Target: bacterial ribonuclease VapC

Target sequence: MPASAGAVNATRRERPKRSWRANGRRSRGLPLRVGVVDTGPLYAAVDRDDQDDDRCIDVLQSGGFRIVIPALVLAETSYLVGTRLGPRVEARFLKTLVGIDIRSPQGDDWTRIGELVDRYANFPLGGIDASVIALAERLHTDLVVTLDRRHFAAVRSKEGKAFRLLP

Starting minibinder sequence: NNPYDHLSKKEKKENRKQYIELLHMLQLQYKAYYALYMEAKALAGDPKEAEAAEIFKKALKNLEKQMAEARKNIELLQ

Computed backbone of the complex, before any changes:
């Protein structure tokens, strides 16, 4: 039971206290949130040997918000699943996407993506990560699902605000 | 008693629409995961397929919880 032991170790185990999730009641009375998903959590949820597999599955399937996958993220994830885990696992991954909201960059999104890559060139922030940010801005959400806290914690929206990162 | 009583009529309608859309997505997900579960279960003589079946079974249970929660919120937002 170490994964669910609660206060075992603060750095090792902050059992995700998604307060909206703890008893399904924290988010009541608030609008349903939208979360934009990065490649890391999607891949981790598919790869049974990934150390973050369980907590990414938990966030993606029971996080109390509606997920949206940027099209560039989906393309990258599908490539990684296929090349690292094989075509049968990739086929099953793709079949799990039925009904999921998948969004391509639209209109001025490409300009915004380019601006973000340019602004954060010294990181660097790659084009796929920039597309996550651009989509979050267009959807008016600060909620990003990622394992790459180093990159996303440093990025600011066009209003200068930090993103809320899960898990 | 109802956590949504502070919302305007317009806000309730918009939130209810979002939960209805979420419920429809979850139902599609359930159907897809059920098909994957049944496929893996039929092949469970292979240990990898048995493991996949258990993963899909857990996903189905989580989807059931999410659908129940969405239905409850839809009812509260009437």
């Amino acid at each position: 039971m170490p994964a669910s032991a609660g206060a075992v170790n603060a750095t090792r185990r902050e059992r995700p206290k998604r307060s909206w999730r703890a008893n399904g009641r924290r988010s009541r009375g608030l609008p349903l949130r939208v979360g934009v998903v990065d490649t890391g959590p999607l891949y981790a949820a598919v790869d049974r040997d990934d150390q973050d597999d369980d907590r990414c599955i938990d966030v993606l399937q029971s996080g109390g918000f509606r997920i949206v996958i940027p099209a560039l993220v989906l393309a990258e994830t599908s490539y990684l699943v296929g090349t690292r885990l094989g075509p049968r696992v990739e086929a099953r991954f793709l079949k799990t996407l039925v009904g999921i909201d998948i969004r391509s960059p639209q209109g001025d999104d490409w300009t915004r993506i380019g601006e973000l890559v340019d602004r954060y060139a010294n990181f660097p922030l790659g084009g796929i990560d920039a597309s996550v940010i651009a989509l979050a801005e267009r959807l008016h959400t600060d909620l990003v699902v990622t394992l790459d806290r180093r990159h996303f914690a440093a990025v600011r929206s066009k209003e200068g605000k930090a993103f809320r990162l899960l898990p | 008693n109802n956590p949504y009583d502070h919302l305007s009529k317009k806000e309730k309608k918009e939130n209810r629409k979002q939960y209805i859309e979420l419920l429809h997505m979850l139902q599609l997900q359930y159907k897809a995961y059920y098909a994957l579960y049944m496929e893996a279960k039929a092949l469970a003589g292979d240990p990898k397929e048995a493991e996949a079946a258990e993963i899909f079974k857990k996903a189905l249970k989580n989807l059931e919880k999410q659908m129940a929660e969405a239905r409850k919120n839809i009812e509260l937002l009437q």

All structures and binding outcomes here are computed predictions, so experiments might show something different.

## Variant 1: E49W

The starting design is the first template, the best design so far against which a variant is judged. In its second helix, Glu49 forms a salt bridge with target Arg92. What is your call on E49W: keep, cut or indifferent?

Result: Cut; predicted binding worsens sharply. The variant cannot be placed on the target with confidence. Tryptophan is bulky and uncharged, so losing the charge pairing with Arg92 is the likely cause.

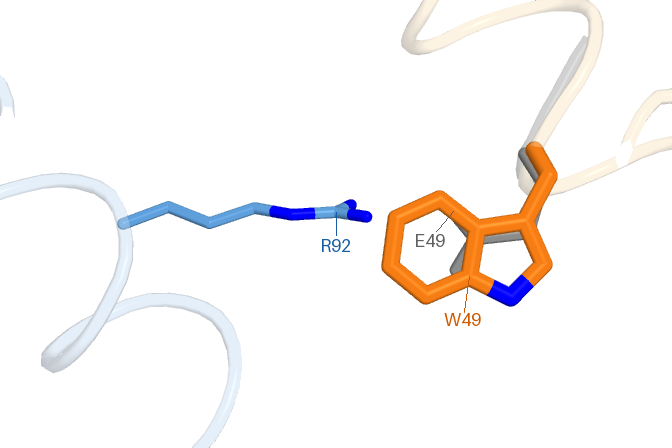
E49W laid onto the template's pose near target Arg92, with the old side chain gray, the new one orange and target residues blue. Throughout, dashed lines are the polar contacts of just the one model drawn; the text follows the consensus of the predictions, so the two can differ.

## Variant 2: M25L

Met25, in the binder's first helix, rests against target Gly99 and Ile100. Is M25L expected to enhance or reduce affinity?

Result: It is expected to reduce affinity greatly, and no reliable bound arrangement emerges. Leucine is hydrophobic like methionine, though branched and less flexible. The contacts do not explain why so mild a substitution costs so much.

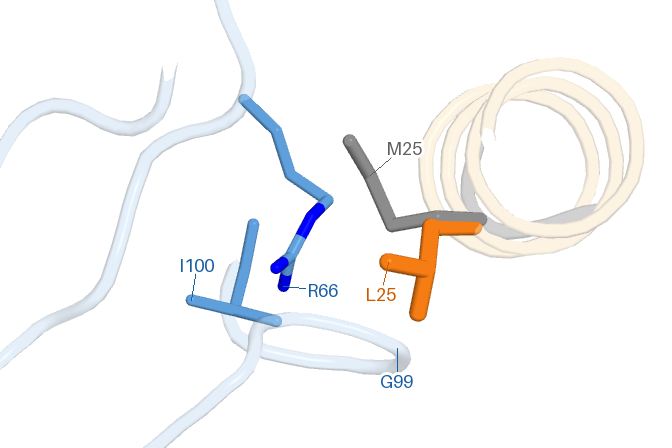
M25L laid onto the template's pose, with target Arg66, Gly99 and Ile100.

## Variant 3: I55A

Ile55, in the binder's second helix, leans on target Arg48. Is the I55A variant predicted to be a poorer binder than the template?

Result: No, it is predicted to be about equivalent, and the template stays. The binder shifts, and the small alanine makes no lasting contact with the target. Packing from this position appears dispensable.

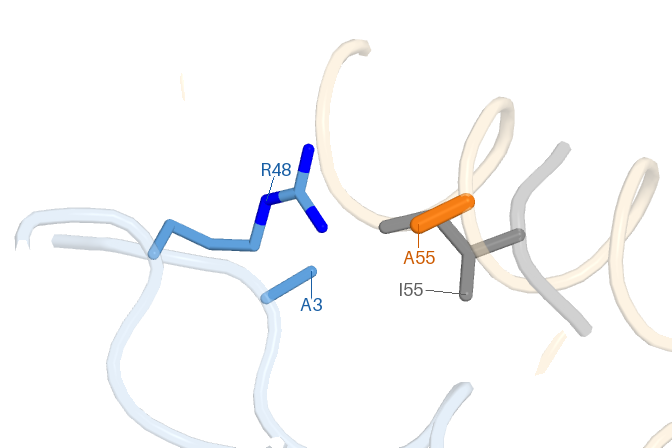
I55A with target Ala3 and Arg48.

## Variant 4: E69G

Glu69 lies in the binder's second helix and has no consistent contact with the target. Is the E69G variant predicted to be the better binder?

Result: No, it is predicted to be worse, and its placement becomes uncertain. No lost contact accounts for this. Glycine makes a backbone more flexible, so it may weaken the helix that presents other residues to the target.

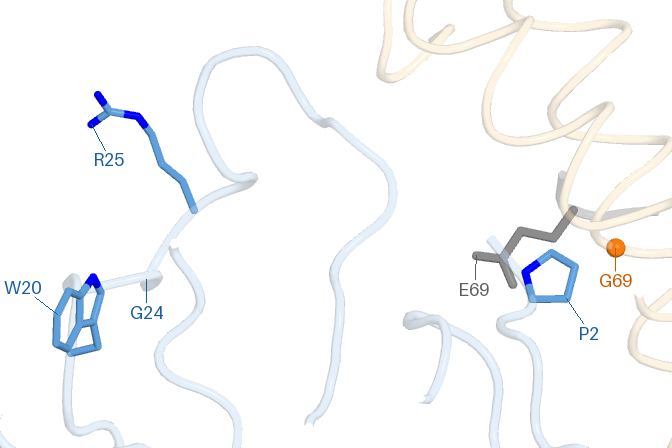
E69G with target Pro2, Trp20, Gly24 and Arg25.

## Variant 5: E51Y

Glu51, in the binder's second helix, lies against target Arg48 and forms a salt bridge with it. Would the E51Y variant be expected to lose grip?

Result: No, its predicted grip stays about the same, and the substitution is not adopted. In a shifted pose, Tyr51 still touches Arg48 and hydrogen-bonds to target Asp53. Binder Lys58 gains a salt bridge to target Asp58, while binder His6 and Met25 lose their packing against target Gly29 and Ile100, respectively. These gains and losses plausibly cancel.

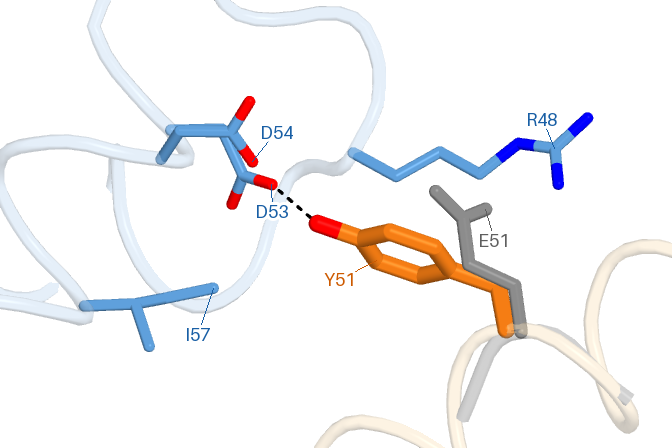
E51Y with the template laid onto the new pose, beside target Arg48, Asp53, Asp54 and Ile57.

## Variant 6: Q29L

Gln29, in the binder's first helix, hydrogen-bonds to the backbone of target Thr96 and Val98 and touches Ile100. Should Q29L be kept, cut or treated with indifference?

Result: Cut; computed binding is far worse, with no dependable pose. Leucine offers packing, but its side chain cannot form hydrogen bonds. This stretch of target backbone probably needs a polar partner such as the glutamine amide.

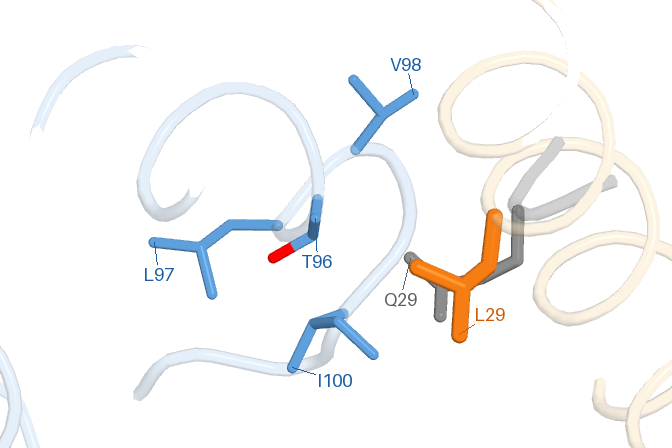
Q29L laid onto the template's pose, with target Thr96, Leu97, Val98 and Ile100.

## Variant 7: L76T

Leu76 sits near the end of the binder's second helix, without a stable partner on the target. Is L76T expected to raise or lower affinity?

Result: It is expected to lower affinity, and the variant has no clear docking position. The contacts offer no explanation. Threonine suits helices less well than leucine and is less hydrophobic, so the binder's own fold may suffer.

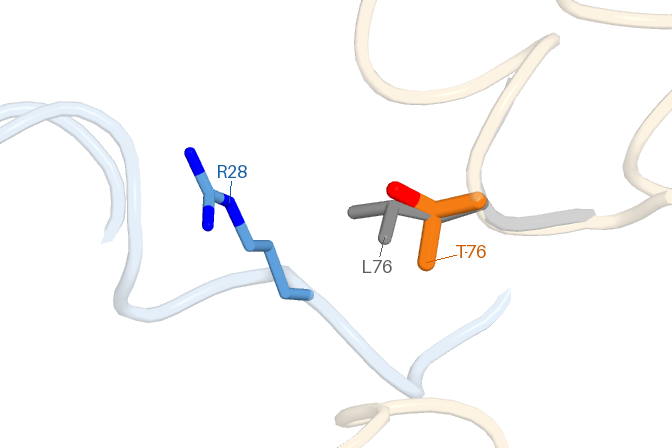
L76T laid onto the template's pose, with target Arg28.

## Variant 8: L22Y

Leu22, in the binder's first helix, makes hydrophobic contact with target Leu32. Does the L22Y variant model as a poorer binder than the template?

Result: No, it models as a far better binder and becomes the template. Tyr22 keeps the Leu32 contact and also reaches target Arg66. Binder Met25 now touches target Asp101, while binder Gln29 packs against target Gly99 and hydrogen-bonds to its backbone. The larger ring probably helps by spanning Leu32 and Arg66, since aromatic surfaces suit both leucine and arginine.

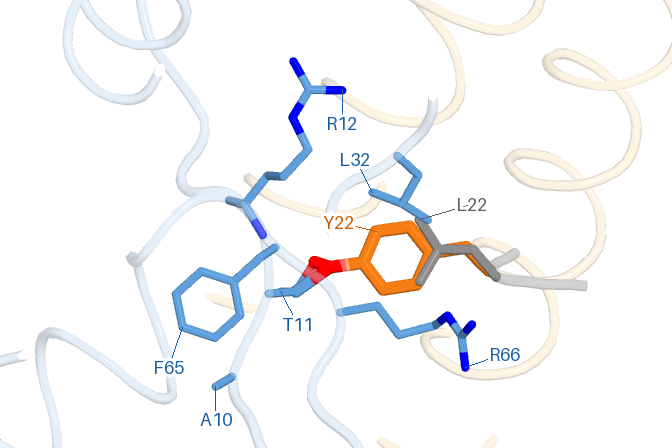
L22Y with target residues including Leu32, Phe65 and Arg66.

## Variant 9: L36Y

In the new template, Leu36 of the binder's first helix nestles against target Lys95 and Thr96. Is the L36Y variant predicted to bind better?

Result: No, it is predicted to bind worse. Tyr36 touches Lys95 and hydrogen-bonds to its backbone, and binder Tyr33 gains a hydrogen bond to the backbone of Thr96. However, the binder moves, position 36 leaves Thr96, and binder Gln29 loses contact with target Ile100. The added bonds apparently do not repay the disturbed packing.

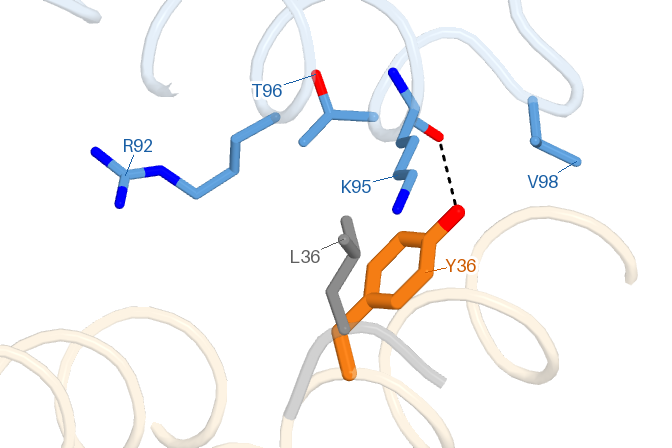
L36Y with target Arg92, Lys95, Thr96 and Val98.

## Variant 10: Y22E

The template's Tyr22 lies against target Leu32 and Arg66. If the Y22E variant were made, would it be expected to lose grip?

Result: Yes, its predicted grip loosens greatly. Glu22 finds no steady partner, and the pose changes. Binder Tyr4, Tyr19 and Met25 lose their packing against target Gly29, Leu32 and Asp101, respectively. A negative charge seems unable to replace the ring's broad surface, even with an arginine at this site.

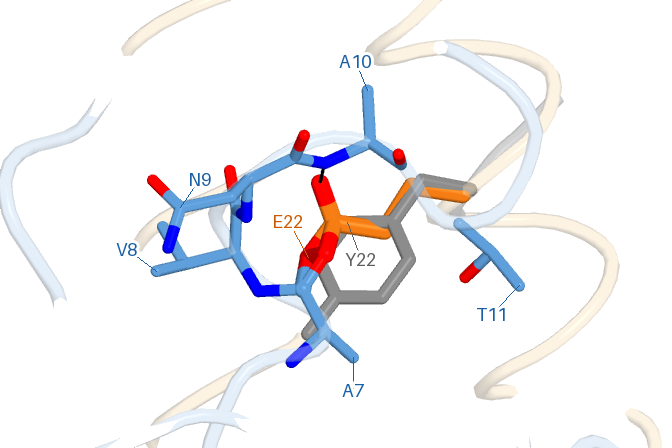
Y22E with the template laid onto the new pose, beside target Ala7 through Thr11.

## Variant 11: Y22D

Y22D puts a short acidic side chain in place of the binder ring that touches target Leu32 and Arg66. What is your call: keep, cut or indifferent?

Result: Cut; predicted binding falls steeply. The binder repositions, and Asp22 forms a salt bridge with target Arg13. Binder Tyr33 gains a hydrogen bond to the backbone of target Thr96, and binder Lys48 meets target Arg48. Yet binder Tyr19, Met25 and Leu28 part from target Leu32, Asp101 and Gly99, respectively. As with glutamate, lost packing is the likely problem, and a new salt bridge does not make up for it.

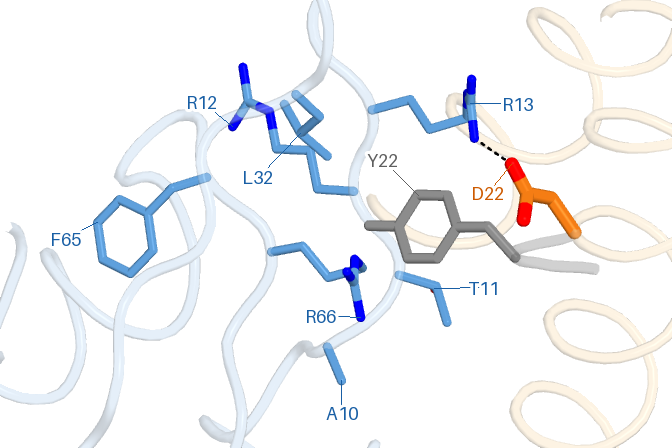
Y22D with target residues including Arg13, Leu32 and Arg66.

## Variant 12: E49R

Binder Glu49 still forms its salt bridge with target Arg92. Is E49R expected to enhance or reduce affinity?

Result: It is expected to reduce affinity severely, leaving no trustworthy pose. The substitution puts a positive charge opposite Arg92, probably turning attraction into repulsion. Together with E49W, this suggests that the negative charge at position 49 matters.

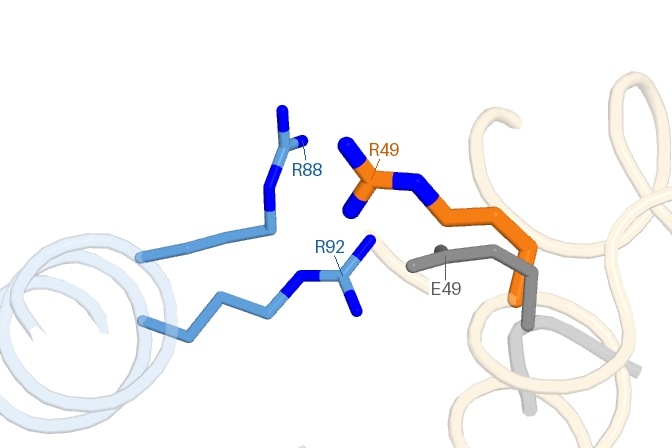
E49R laid onto the template's pose, with target Arg88 and Arg92.

## Variant 13: F56N

Phe56, in the binder's second helix, presses against target Met1 and Arg92. Is the F56N variant predicted to be a poorer binder than the template?

Result: Yes, it is predicted to be poorer. Asn56 has no persistent target contact. As the binder shifts, its Gln29 trades target Gly99 for backbone hydrogen bonds to Thr96 and Val98, its Ile55 meets target Arg48, and its Met25 leaves target Asp101. A small polar amide probably cannot cover Arg92 as the aromatic ring does.

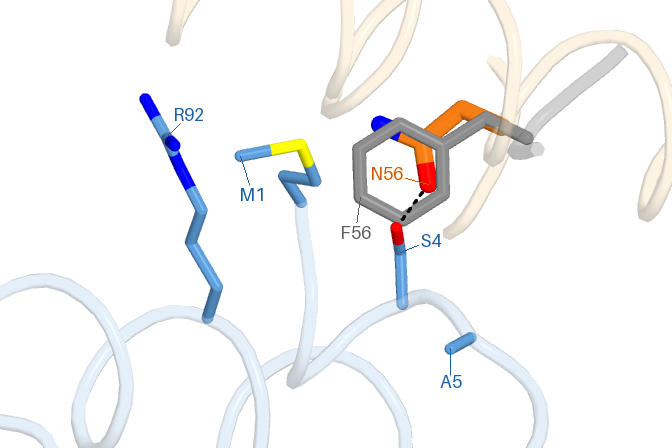
F56N with target Met1, Ser4, Ala5 and Arg92.

## Variant 14: Q66K

Gln66, in the binder's second helix, hydrogen-bonds to the backbone of target Gln61. Is the Q66K variant predicted to be the better binder here?

Result: No, it is predicted to be comparable, so the template is unchanged. In an altered pose, Lys66 hydrogen-bonds to the backbone of target Val8, Asn9 and Gln61 and touches Asn9 and Ala10. The added partners lie near the target's N-terminus, which may be too mobile to offer much support.

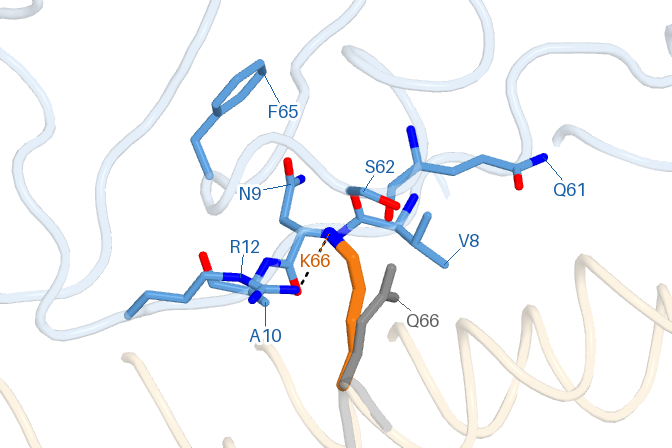
Q66K with target residues including Val8, Asn9, Ala10 and Gln61.

## Variant 15: M25D

In the current template, Met25 of the first helix contacts target Arg66, Ile100 and Asp101. Would the M25D variant be expected to lose grip?

Result: No, its predicted grip tightens, and it becomes the template, with Tyr22 retained. Asp25 only grazes target Gly99, but the binder resettles so that its Ile55 meets target Arg48 and its Asn62 meets target Gln61. The benefit may come from this repositioning, since the aspartate's own contacts do not explain it. Leucine, tried here before Tyr22 was present, fares far worse than methionine, so hydrophobicity alone seems a poor guide at this position.

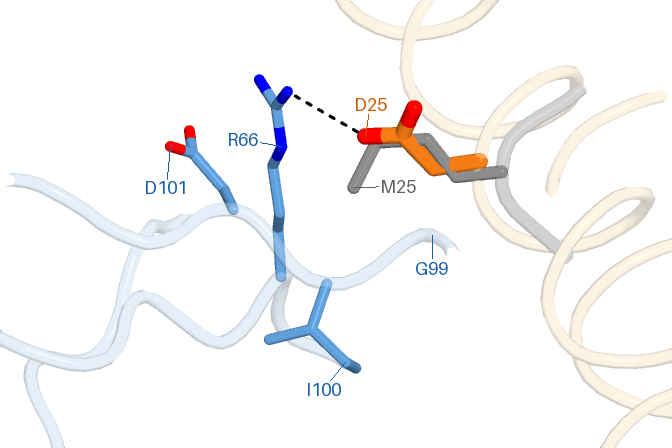
M25D with target Arg66, Gly99, Ile100 and Asp101.

## Variant 16: Y33K

Tyr33, in the binder's first helix, rests on target Thr96. How would you call Y33K: keep, cut or indifferent?

Result: Indifferent; predicted binding is essentially flat, and Tyr33 stays. The pose shifts, Lys33 still touches Thr96, and binder Lys58 gains a salt bridge to target Asp58. The hydrocarbon stem of lysine may supply the modest packing needed here.

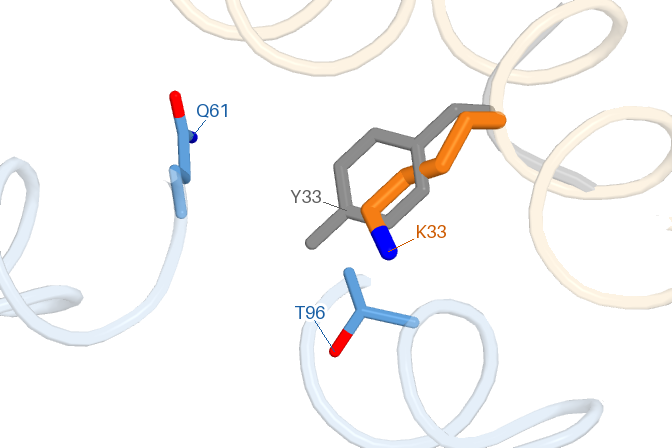
Y33K with target Gln61 and Thr96.

## What the predictions favor

The best design overall is L22Y/M25D. It is predicted to bind far better than the starting design, and its interface is modelled with confidence.

Final sequence: NNPYDHLSKKEKKENRKQYIEYLHDLQLQYKAYYALYMEAKALAGDPKEAEAAEIFKKALKNLEKQMAEARKNIELLQ

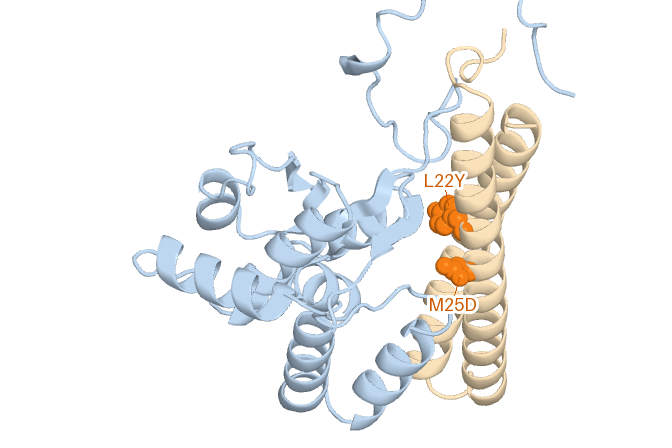
The whole final complex, with the target pale blue, the binder pale orange and the L22Y/M25D side chains as orange spheres.

On the binder's first helix, the predictions favor tyrosine at position 22 to span target Leu32 and Arg66, glutamine at 29 to hydrogen-bond to the target backbone around Gly99, and leucine over tyrosine at 36, beside target Lys95. With Tyr22 present, aspartate is preferred at 25, although it makes little contact. Binder Tyr4 and Tyr19 also engage the target loop from Gly29 to Leu32, and binder Leu28 and Ala32 meet target Gly99 and Val98, but no variant tests them.

On the second helix, the predictions favor an acidic residue at 49 and an aromatic ring at 56, both facing target Arg92. Binder positions 33, 51, 55 and 66 look more forgiving, each tolerating the substitution tried.

The predictions argue against acids at binder position 22, leucine at 25 or 29, tryptophan or arginine at 49, and asparagine at 56. They also disfavor glycine at 69 and threonine at 76, which suggests that a stable second helix matters even where it makes no steady contact with the target.